Mutating a minibinder against a pentapeptide repeat protein

The target is a pentapeptide repeat-containing protein from the Terrabacteria group.

Target sequence: MTAEELLQRYAAGERDFSGVNLRGAKLQDAELRGINLNGADLSGADLSGADLSGYGYAQRIEPAYSDLSDANLRNANLSWANLEFVDFNRSDLSGADLSFANCEGTYFNDSILIGADFTNVKGGYSLDGADTGFDMES

Starting binder: QSSKVIRKRRQVLEPIYREIAAGLTPEEVEVFNDLSWEVRDEMEAIDPQLTDEEFEAKARELLEEAEREARAEAAQ

Backbone model:
């Protein structure tokens, strides 16, 4: 699926893009609130400045979380993105650029964060960004 | 085009932030991180008609003040 196709279908009201191949997609500054990208391949994608935020419970707008769980985000650029209320559980974020992103309410449970850049990340448990510091207490 | 201006301004802010943060202790970086998010809010209010040089100078001024505050706060 191309970035252009994704953006057109999202603008038309689609939200379920689970399992899609978006490897290397150019999605800078994309408006993708509440999207479902569960199991998608976003490796090497440019999502810098994108709004991937969920709506949270206080907004009373579904879904509360954008679903990027079980996704491949290796070496993806998420710098400056709005990641509030994003579910990255079990995702591979190895080498991803999360610098300057808003991660308030973001879930990284059981994710891989080796080599990810957390410089100036706001909110969330993974603010420290250290690979050894994101040791899952299991 | 406001999205082009925003992206260009991010390209200016990021290296200034990294330059300053590289000279800070981990405790100072934590405080600087919080203060720099406040600076980003101020930067959104800055006149979009500024030249790139004027924006860079203002951005550096604000981030250097945040650095001074972070060092002072971490020392307490």
């Amino acid at each position: 699926m191309t970035a252009e196709e994704l953006l057109q279908r999202y603008a038309a009201g689609e939200r379920d893009f689970s399992g899609v191949n978006l490897r290397g997609a150019k999605l800078q500054d994309a408006e993708l609130r509440g999207i479902n990208l569960n199991g998608a391949d976003l490796s090497g994608a440019d999502l810098s400045g994108a709004d991937l935020s969920g709506y949270g419970y206080a907004q009373r707008i579904e879904p509360a979380y954008s679903d990027l769980s079980d996704a491949n985000l290796r070496n993806a650029n998420l710098s400056w993105a709005n990641l509030e209320f994003v579910d990255f559980n079990r995702s591979d974020l190895s080498g991803a650029d999360l610098s300057f992103a808003n991660c308030e309410g973001t879930y990284f449970n059981d994710s891989i964060l080796i080599g990810a850049d957390f410089t100036n990340v706001k909110g969330g448990y993974s603010l420290d960004g250290a690979d050894t510091g994101f040791d899952m207490e299991s | 085009q406001s999205s082009k201006v925003i992206r260009k301004r991010r390209q200016v802010l990021e290296p200034i932030y990294r330059e300053i943060a590289a000279g800070l202790t981990p405790e100072e970086v934590e405080v600087f991180n919080d203060l720099s998010w406040e600076v980003r809010d101020e930067m959104e209010a800055i006149d979009p008609q500024l030249t790139d040089e004027e924006f860079e100078a203002k951005a550096r001024e604000l981030l250097e003040e945040a650095e001074r505050e972070a060092r002072a706060e971490a020392a307490q």

All structures and binding effects here were inferred by computation, not observed in experiments.

The first trial was W37N, in the binder's second helix. Bottom line: much poorer predicted binding than the starting design, which remained the baseline. The tryptophan had rested against target F100, A101, N102 and K122 and hydrogen-bonded to N120. Asparagine still reached N120, V121 and K122 but gave up the F100 to N102 stretch. New polar contacts from binder R40 and D41 apparently could not replace the large ring.

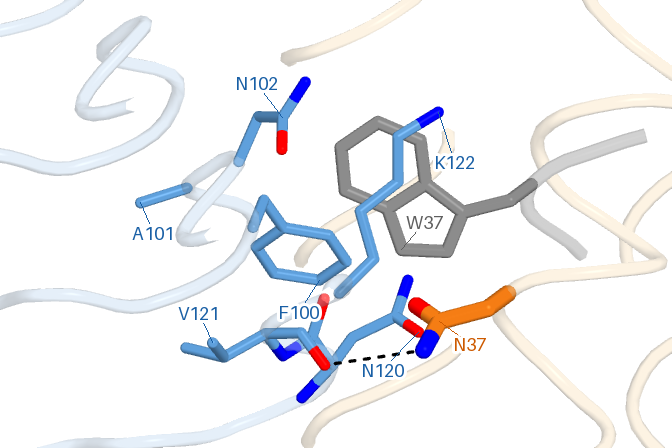
W37N beside target F100, N102, N120 and K122, with the old side chain gray, the new one orange and target residues blue. Throughout, dashed lines are the polar contacts of just the one model drawn; the text follows the consensus of the predictions, so the two can differ.

Following R7H, Y17H and R40V, the complex showed severely impaired binding in the model, with no reliable pose. Binder R7 had formed a salt bridge with target D29, Y17 had lain against F100, T119 and N120, and R40 had touched W80 and bonded to the F100 backbone. Histidine is shorter than arginine and usually neutral, and valine has no side-chain donor, but the blame could not be apportioned.

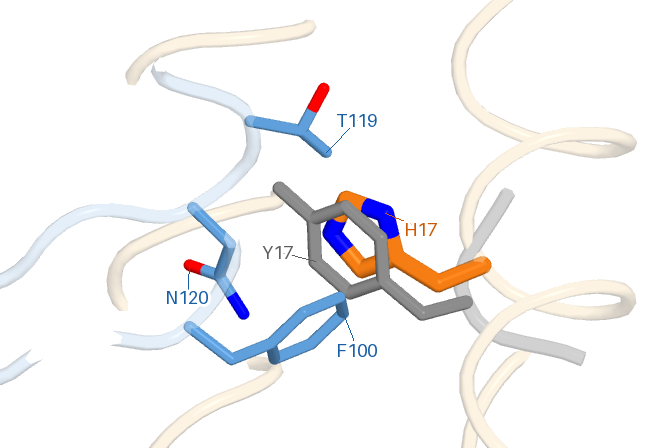
Y17H with target F100, T119 and N120.

Once R10P was introduced into the first helix, the predicted interaction weakened. The arginine had paired with target D29 and leaned on W80, whereas proline only grazed W80. Binder K8 took over at D29 while R7, L13 and R18 lost contacts, a reshuffle consistent with proline distorting the helix as well as removing a charge.

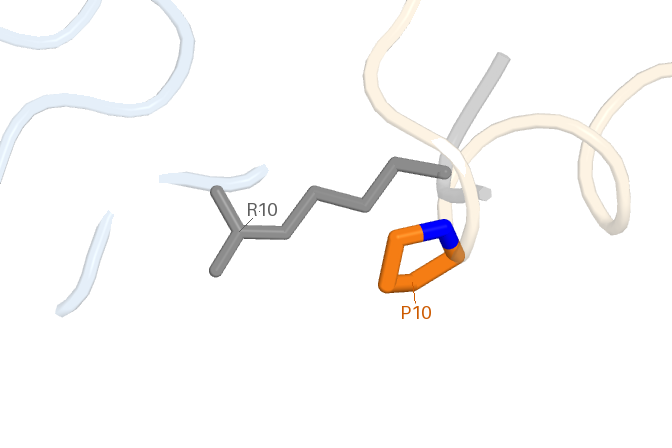
R10P, with the old binder laid onto the new pose.

Next came D34G and D47S in the second helix, with A72E in the third. Bottom line: improved predicted binding, and this became the baseline. None of these positions consistently touched the target before or after. The pose shifted, bringing binder K4 against target E31 and R7 against G49, while the salt bridges from R7 to D29 and R18 to D117 disappeared. Those contacts did not explain the gain.

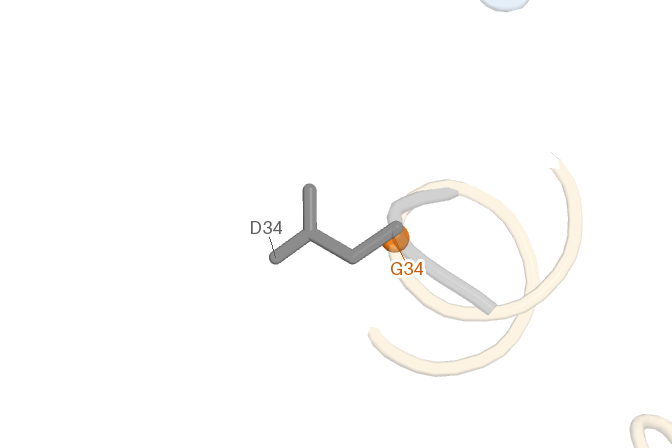
D34G, with no target residue close enough to draw.

With Y17F, W37H and R40Q, modelled binding declined, so the baseline stayed. Binder F17 added contact with target T119, and a shifted pose restored the salt bridges to D29 and D117. However, H37 no longer reached A101 or N102, and Q40 kept W80 but lost the bond to the F100 backbone. The smaller side chains on the second helix may have outweighed the gains.

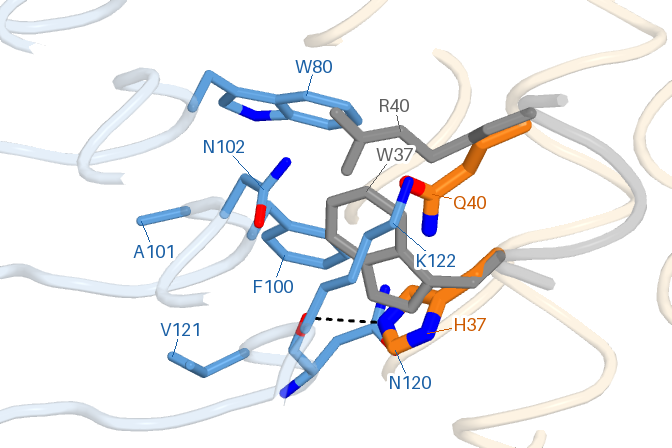
W37H and R40Q with target W80, F100, N102, N120 and K122.

When P15T, Y17F and V31H went in together, the predicted interaction strengthened, and all three were carried forward. Binder positions 15 and 31 made no lasting target contact. F17 lay against target F100, T119 and N120, and the pose shifted to recover the R7 and R18 salt bridges, this time with W37 and R40 still present. Phenylalanine may suit that patch, and removing a proline may have steadied the first helix, but neither was tested alone.

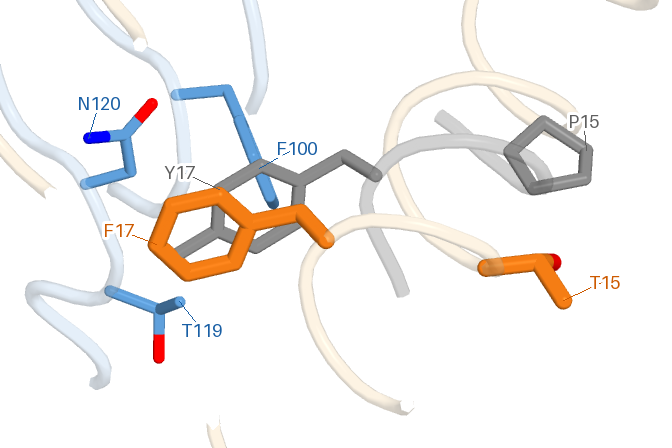
Y17F and P15T with target F100, T119 and N120.

Bottom line on S36V: predicted binding was essentially unaffected, and the baseline kept its serine. That side chain had only brushed target N120, while valine sat more fully against it. The extra contact seemed to be worth little.

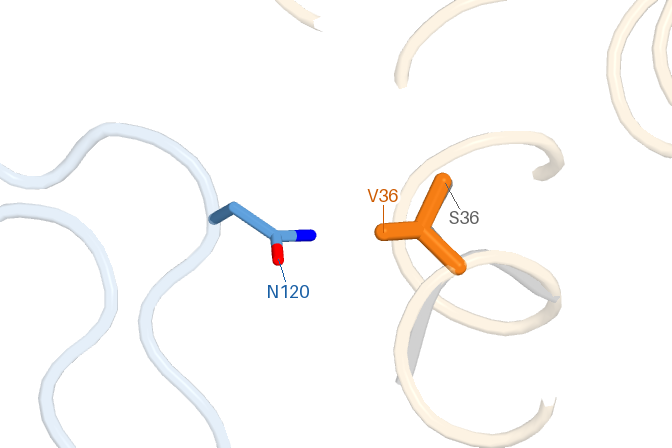
S36V beside target N120.

Following R10L, W37I and R40L, predicted binding fell sharply and the binder could not be placed with confidence. In the baseline, binder R10 engaged target D29 and W80, W37 lay along V121 and K122, and R40 spanned W80 and F100 while hydrogen-bonding to F100 and N120. Aliphatic side chains can offer nonpolar surface, but none of that charge pairing or side-chain hydrogen bonding.

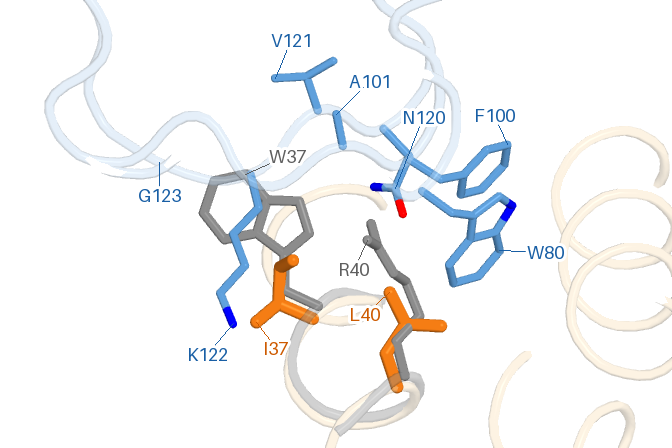
R40L and W37I laid onto the baseline pose, near target W80, F100, N120 and K122.

Once R10E, V29T and R40M were introduced, the modelled interaction weakened greatly. Binder E10 still touched target W80 but put a negative charge where arginine had paired with D29. M40 kept contact with W80 and F100 without arginine's hydrogen bonds, and binder N33 lost its hold on N120. Position 29 of the binder stayed out of contact. This suggested that covering the aromatic rings was not enough without the polar bonds.

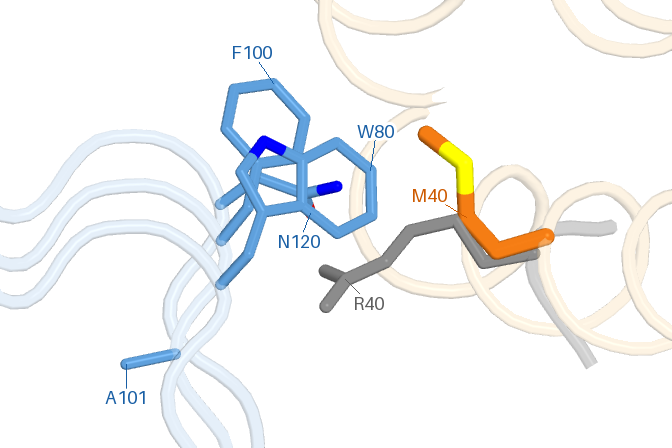
R40M with target W80, F100 and N120.

R7N, R10Y and E14Q, all on the first helix, gave far poorer predicted binding and no dependable pose. Both arginines that had paired with target D29 were gone. Binder E14 had hydrogen-bonded to W80 and rested on W80 and F100. Glutamine is a mild replacement, so the lost positive charges were plausible culprits, though this trial could not separate them.

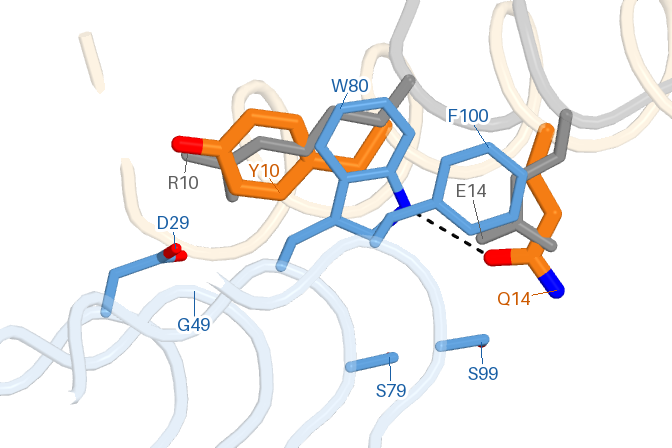
E14Q and R10Y with target D29, W80 and F100.

After L13A, E14D and D41Y, the complex was predicted to bind much worse, and its arrangement was uncertain. Binder L13 and E14 had both contacted target W80, and shortening them probably left that ring less well covered. Tyrosine also removed the charge that binder D41 had used to pair with target K122.

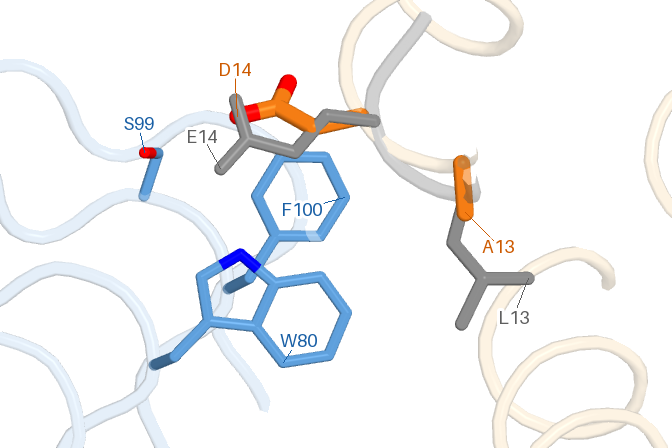
E14D and L13A with target W80, S99 and F100.

With L13E alone, the computed interaction weakened. Glutamate still touched target W80, but binder N33 and R40 lost hydrogen bonds to N120 elsewhere in the site. A charged group is likely a poorer partner than leucine for the nonpolar surface of tryptophan, and it may have unsettled the wider fit.

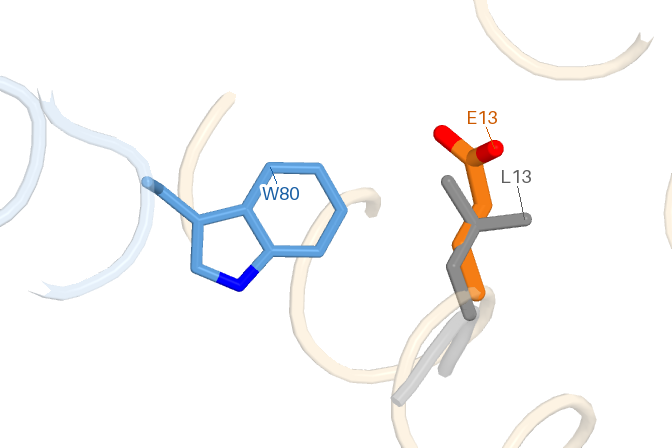
L13E beside target W80.

Bottom line on E14R: much poorer predicted binding, with no trustworthy pose. The glutamate had accepted a hydrogen bond from target W80 while lying against F100. Arginine is longer, oppositely charged and a donor, so it probably could not fill that role. As a single mutation, it marked binder position 14 as sensitive.

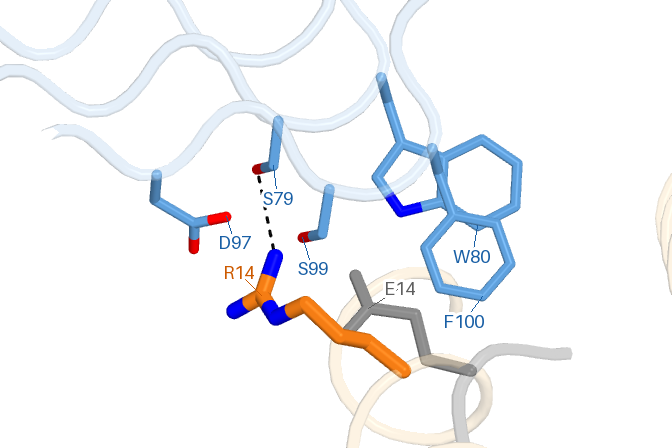
E14R with target W80, D97, S99 and F100.

Following S3I, near the start of the first helix, the complex showed improved predicted binding and became the baseline. Serine had scarcely reached target D29, whereas isoleucine settled against it. The larger side chain likely added close contact at the edge of the site, while binder R7 and R10 continued to supply the salt bridges.

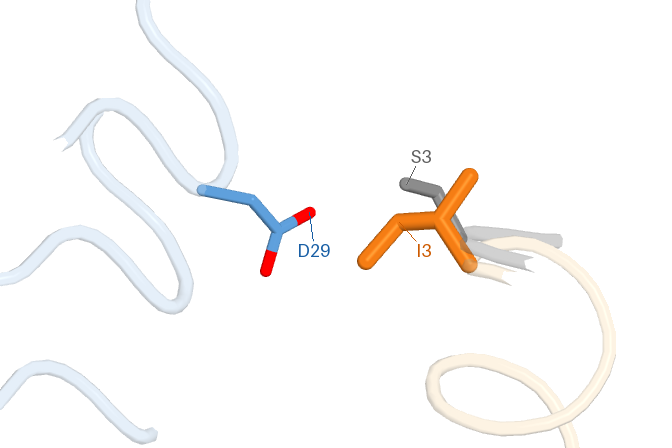
S3I beside target D29.

Once L13G, F17D and W37Y were introduced, the predicted interaction weakened drastically and no clear pose emerged. Glycine removed the binder side chain that covered target W80, and it tends to loosen helices. Aspartate put a charge where a ring had met F100, T119 and N120. Tyrosine was a gentler swap against V121 and K122, but could not be judged in that company.

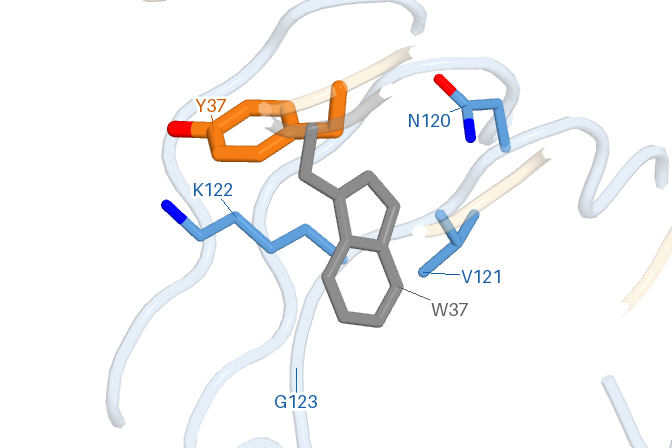
W37Y laid onto the baseline pose, near target N120, V121 and K122.

For F17M, N33K and R40Y, the result was far poorer predicted binding, with the binder's placement in doubt. All three original residues had contacted target N120, F17 with its ring and N33 and R40 through hydrogen bonds. Changing their shapes and bonding groups together plausibly dismantled the grip on that loop.

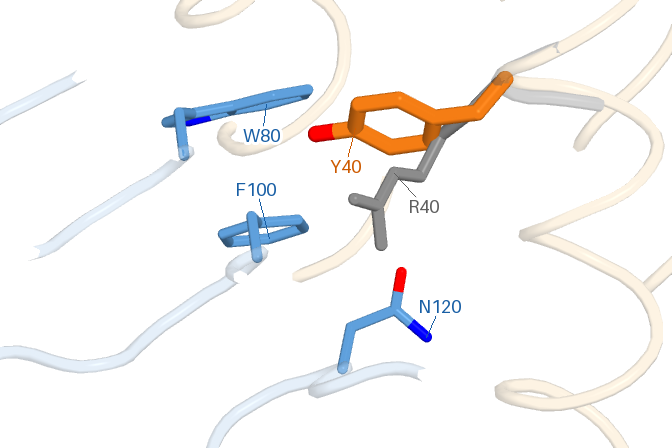
R40Y laid onto the baseline pose, near target W80, F100 and N120.

Following R7F, E14Y and R18K, modelled binding was badly impaired, without a convincing pose. Phenylalanine could not form binder R7's salt bridge with target D29, and tyrosine put a bulky ring where E14 had bonded to W80. Binder R18 had linked target S99, D117 and T119. Lysine keeps the charge but lacks arginine's broad bonding group, though its own cost was unknown.

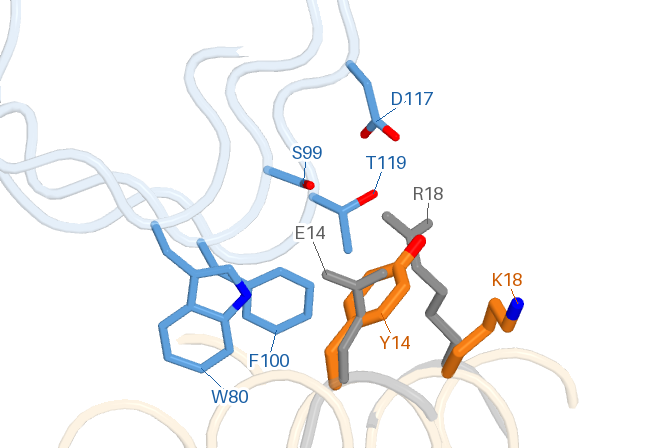
E14Y and R18K laid onto the baseline pose, near target W80, F100, D117 and T119.

Once E30L was introduced into the second helix, the predicted interaction weakened sharply, leaving no reliable pose. Binder E30 had made no consistent target contact, so the contacts offered no explanation.

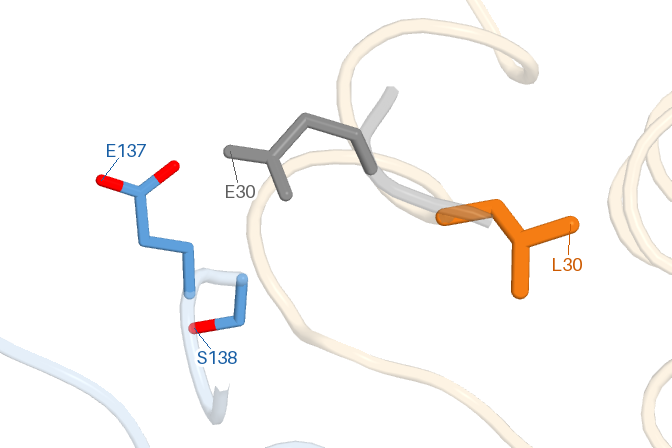
E30L laid onto the baseline pose, near target E137 and S138.

Bottom line on E30A: predicted binding stayed about the same, and the baseline was kept. Alanine made no steady contact either, and the salt bridge from binder D41 to target K122 vanished at no evident cost. Glutamate's charge therefore seemed dispensable here, hinting that the previous result reflected something about leucine, perhaps its nonpolar bulk.

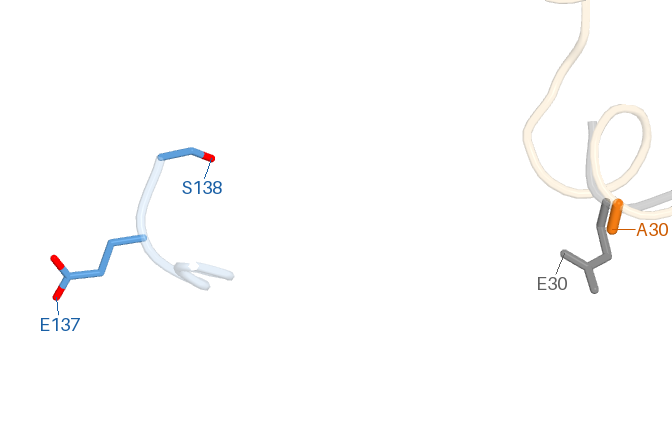
E30A near target E137 and S138.

The best design overall carried S3I, P15T, Y17F, V31H, D34G, D47S and A72E. It had a confidently modelled interface and was predicted to bind far better than the starting binder.

Final binder: QSIKVIRKRRQVLETIFREIAAGLTPEEVEHFNGLSWEVRDEMEAISPQLTDEEFEAKARELLEEAEREAREEAAQ

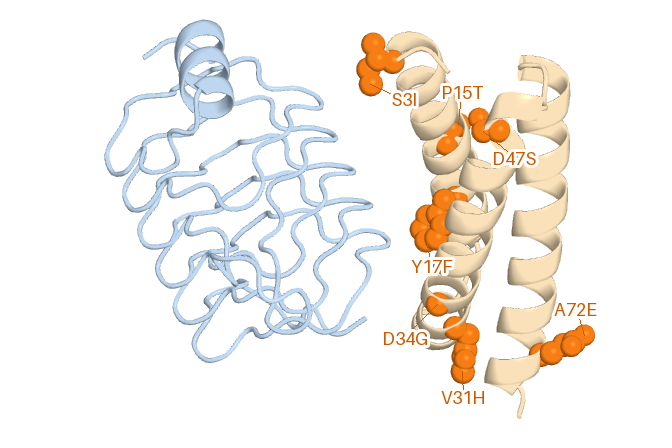
The final complex, with the target pale blue, the binder pale orange and side chains that differ from the start as orange spheres.

For this target, the predictions favored two helices that cover the loop residues W80 and F100 and surround them with polar bonds. On the binder's first helix, that meant isoleucine at 3 and arginines at 7 and 10 facing target D29, nonpolar leucine at 13 and glutamate at 14 against W80, an aromatic ring at 17 against F100, and arginine at 18 reaching S99, D117 and T119. On the second, it meant asparagine at 33 for target N120, a large tryptophan at 37 along V121 and K122, and arginine at 40 combining ring contact with hydrogen bonds. Support for binder positions 7, 17, 18, 33 and 40 came only from contacts and combined mutations, while position 36 and the D41 salt bridge seemed less important.

The predictions argued against proline at binder position 10, a negative charge at 13, arginine at 14, leucine at 30 and a small polar residue at 37. They also disfavored every combination that replaced R40, even when the substitute still touched the target's aromatic rings.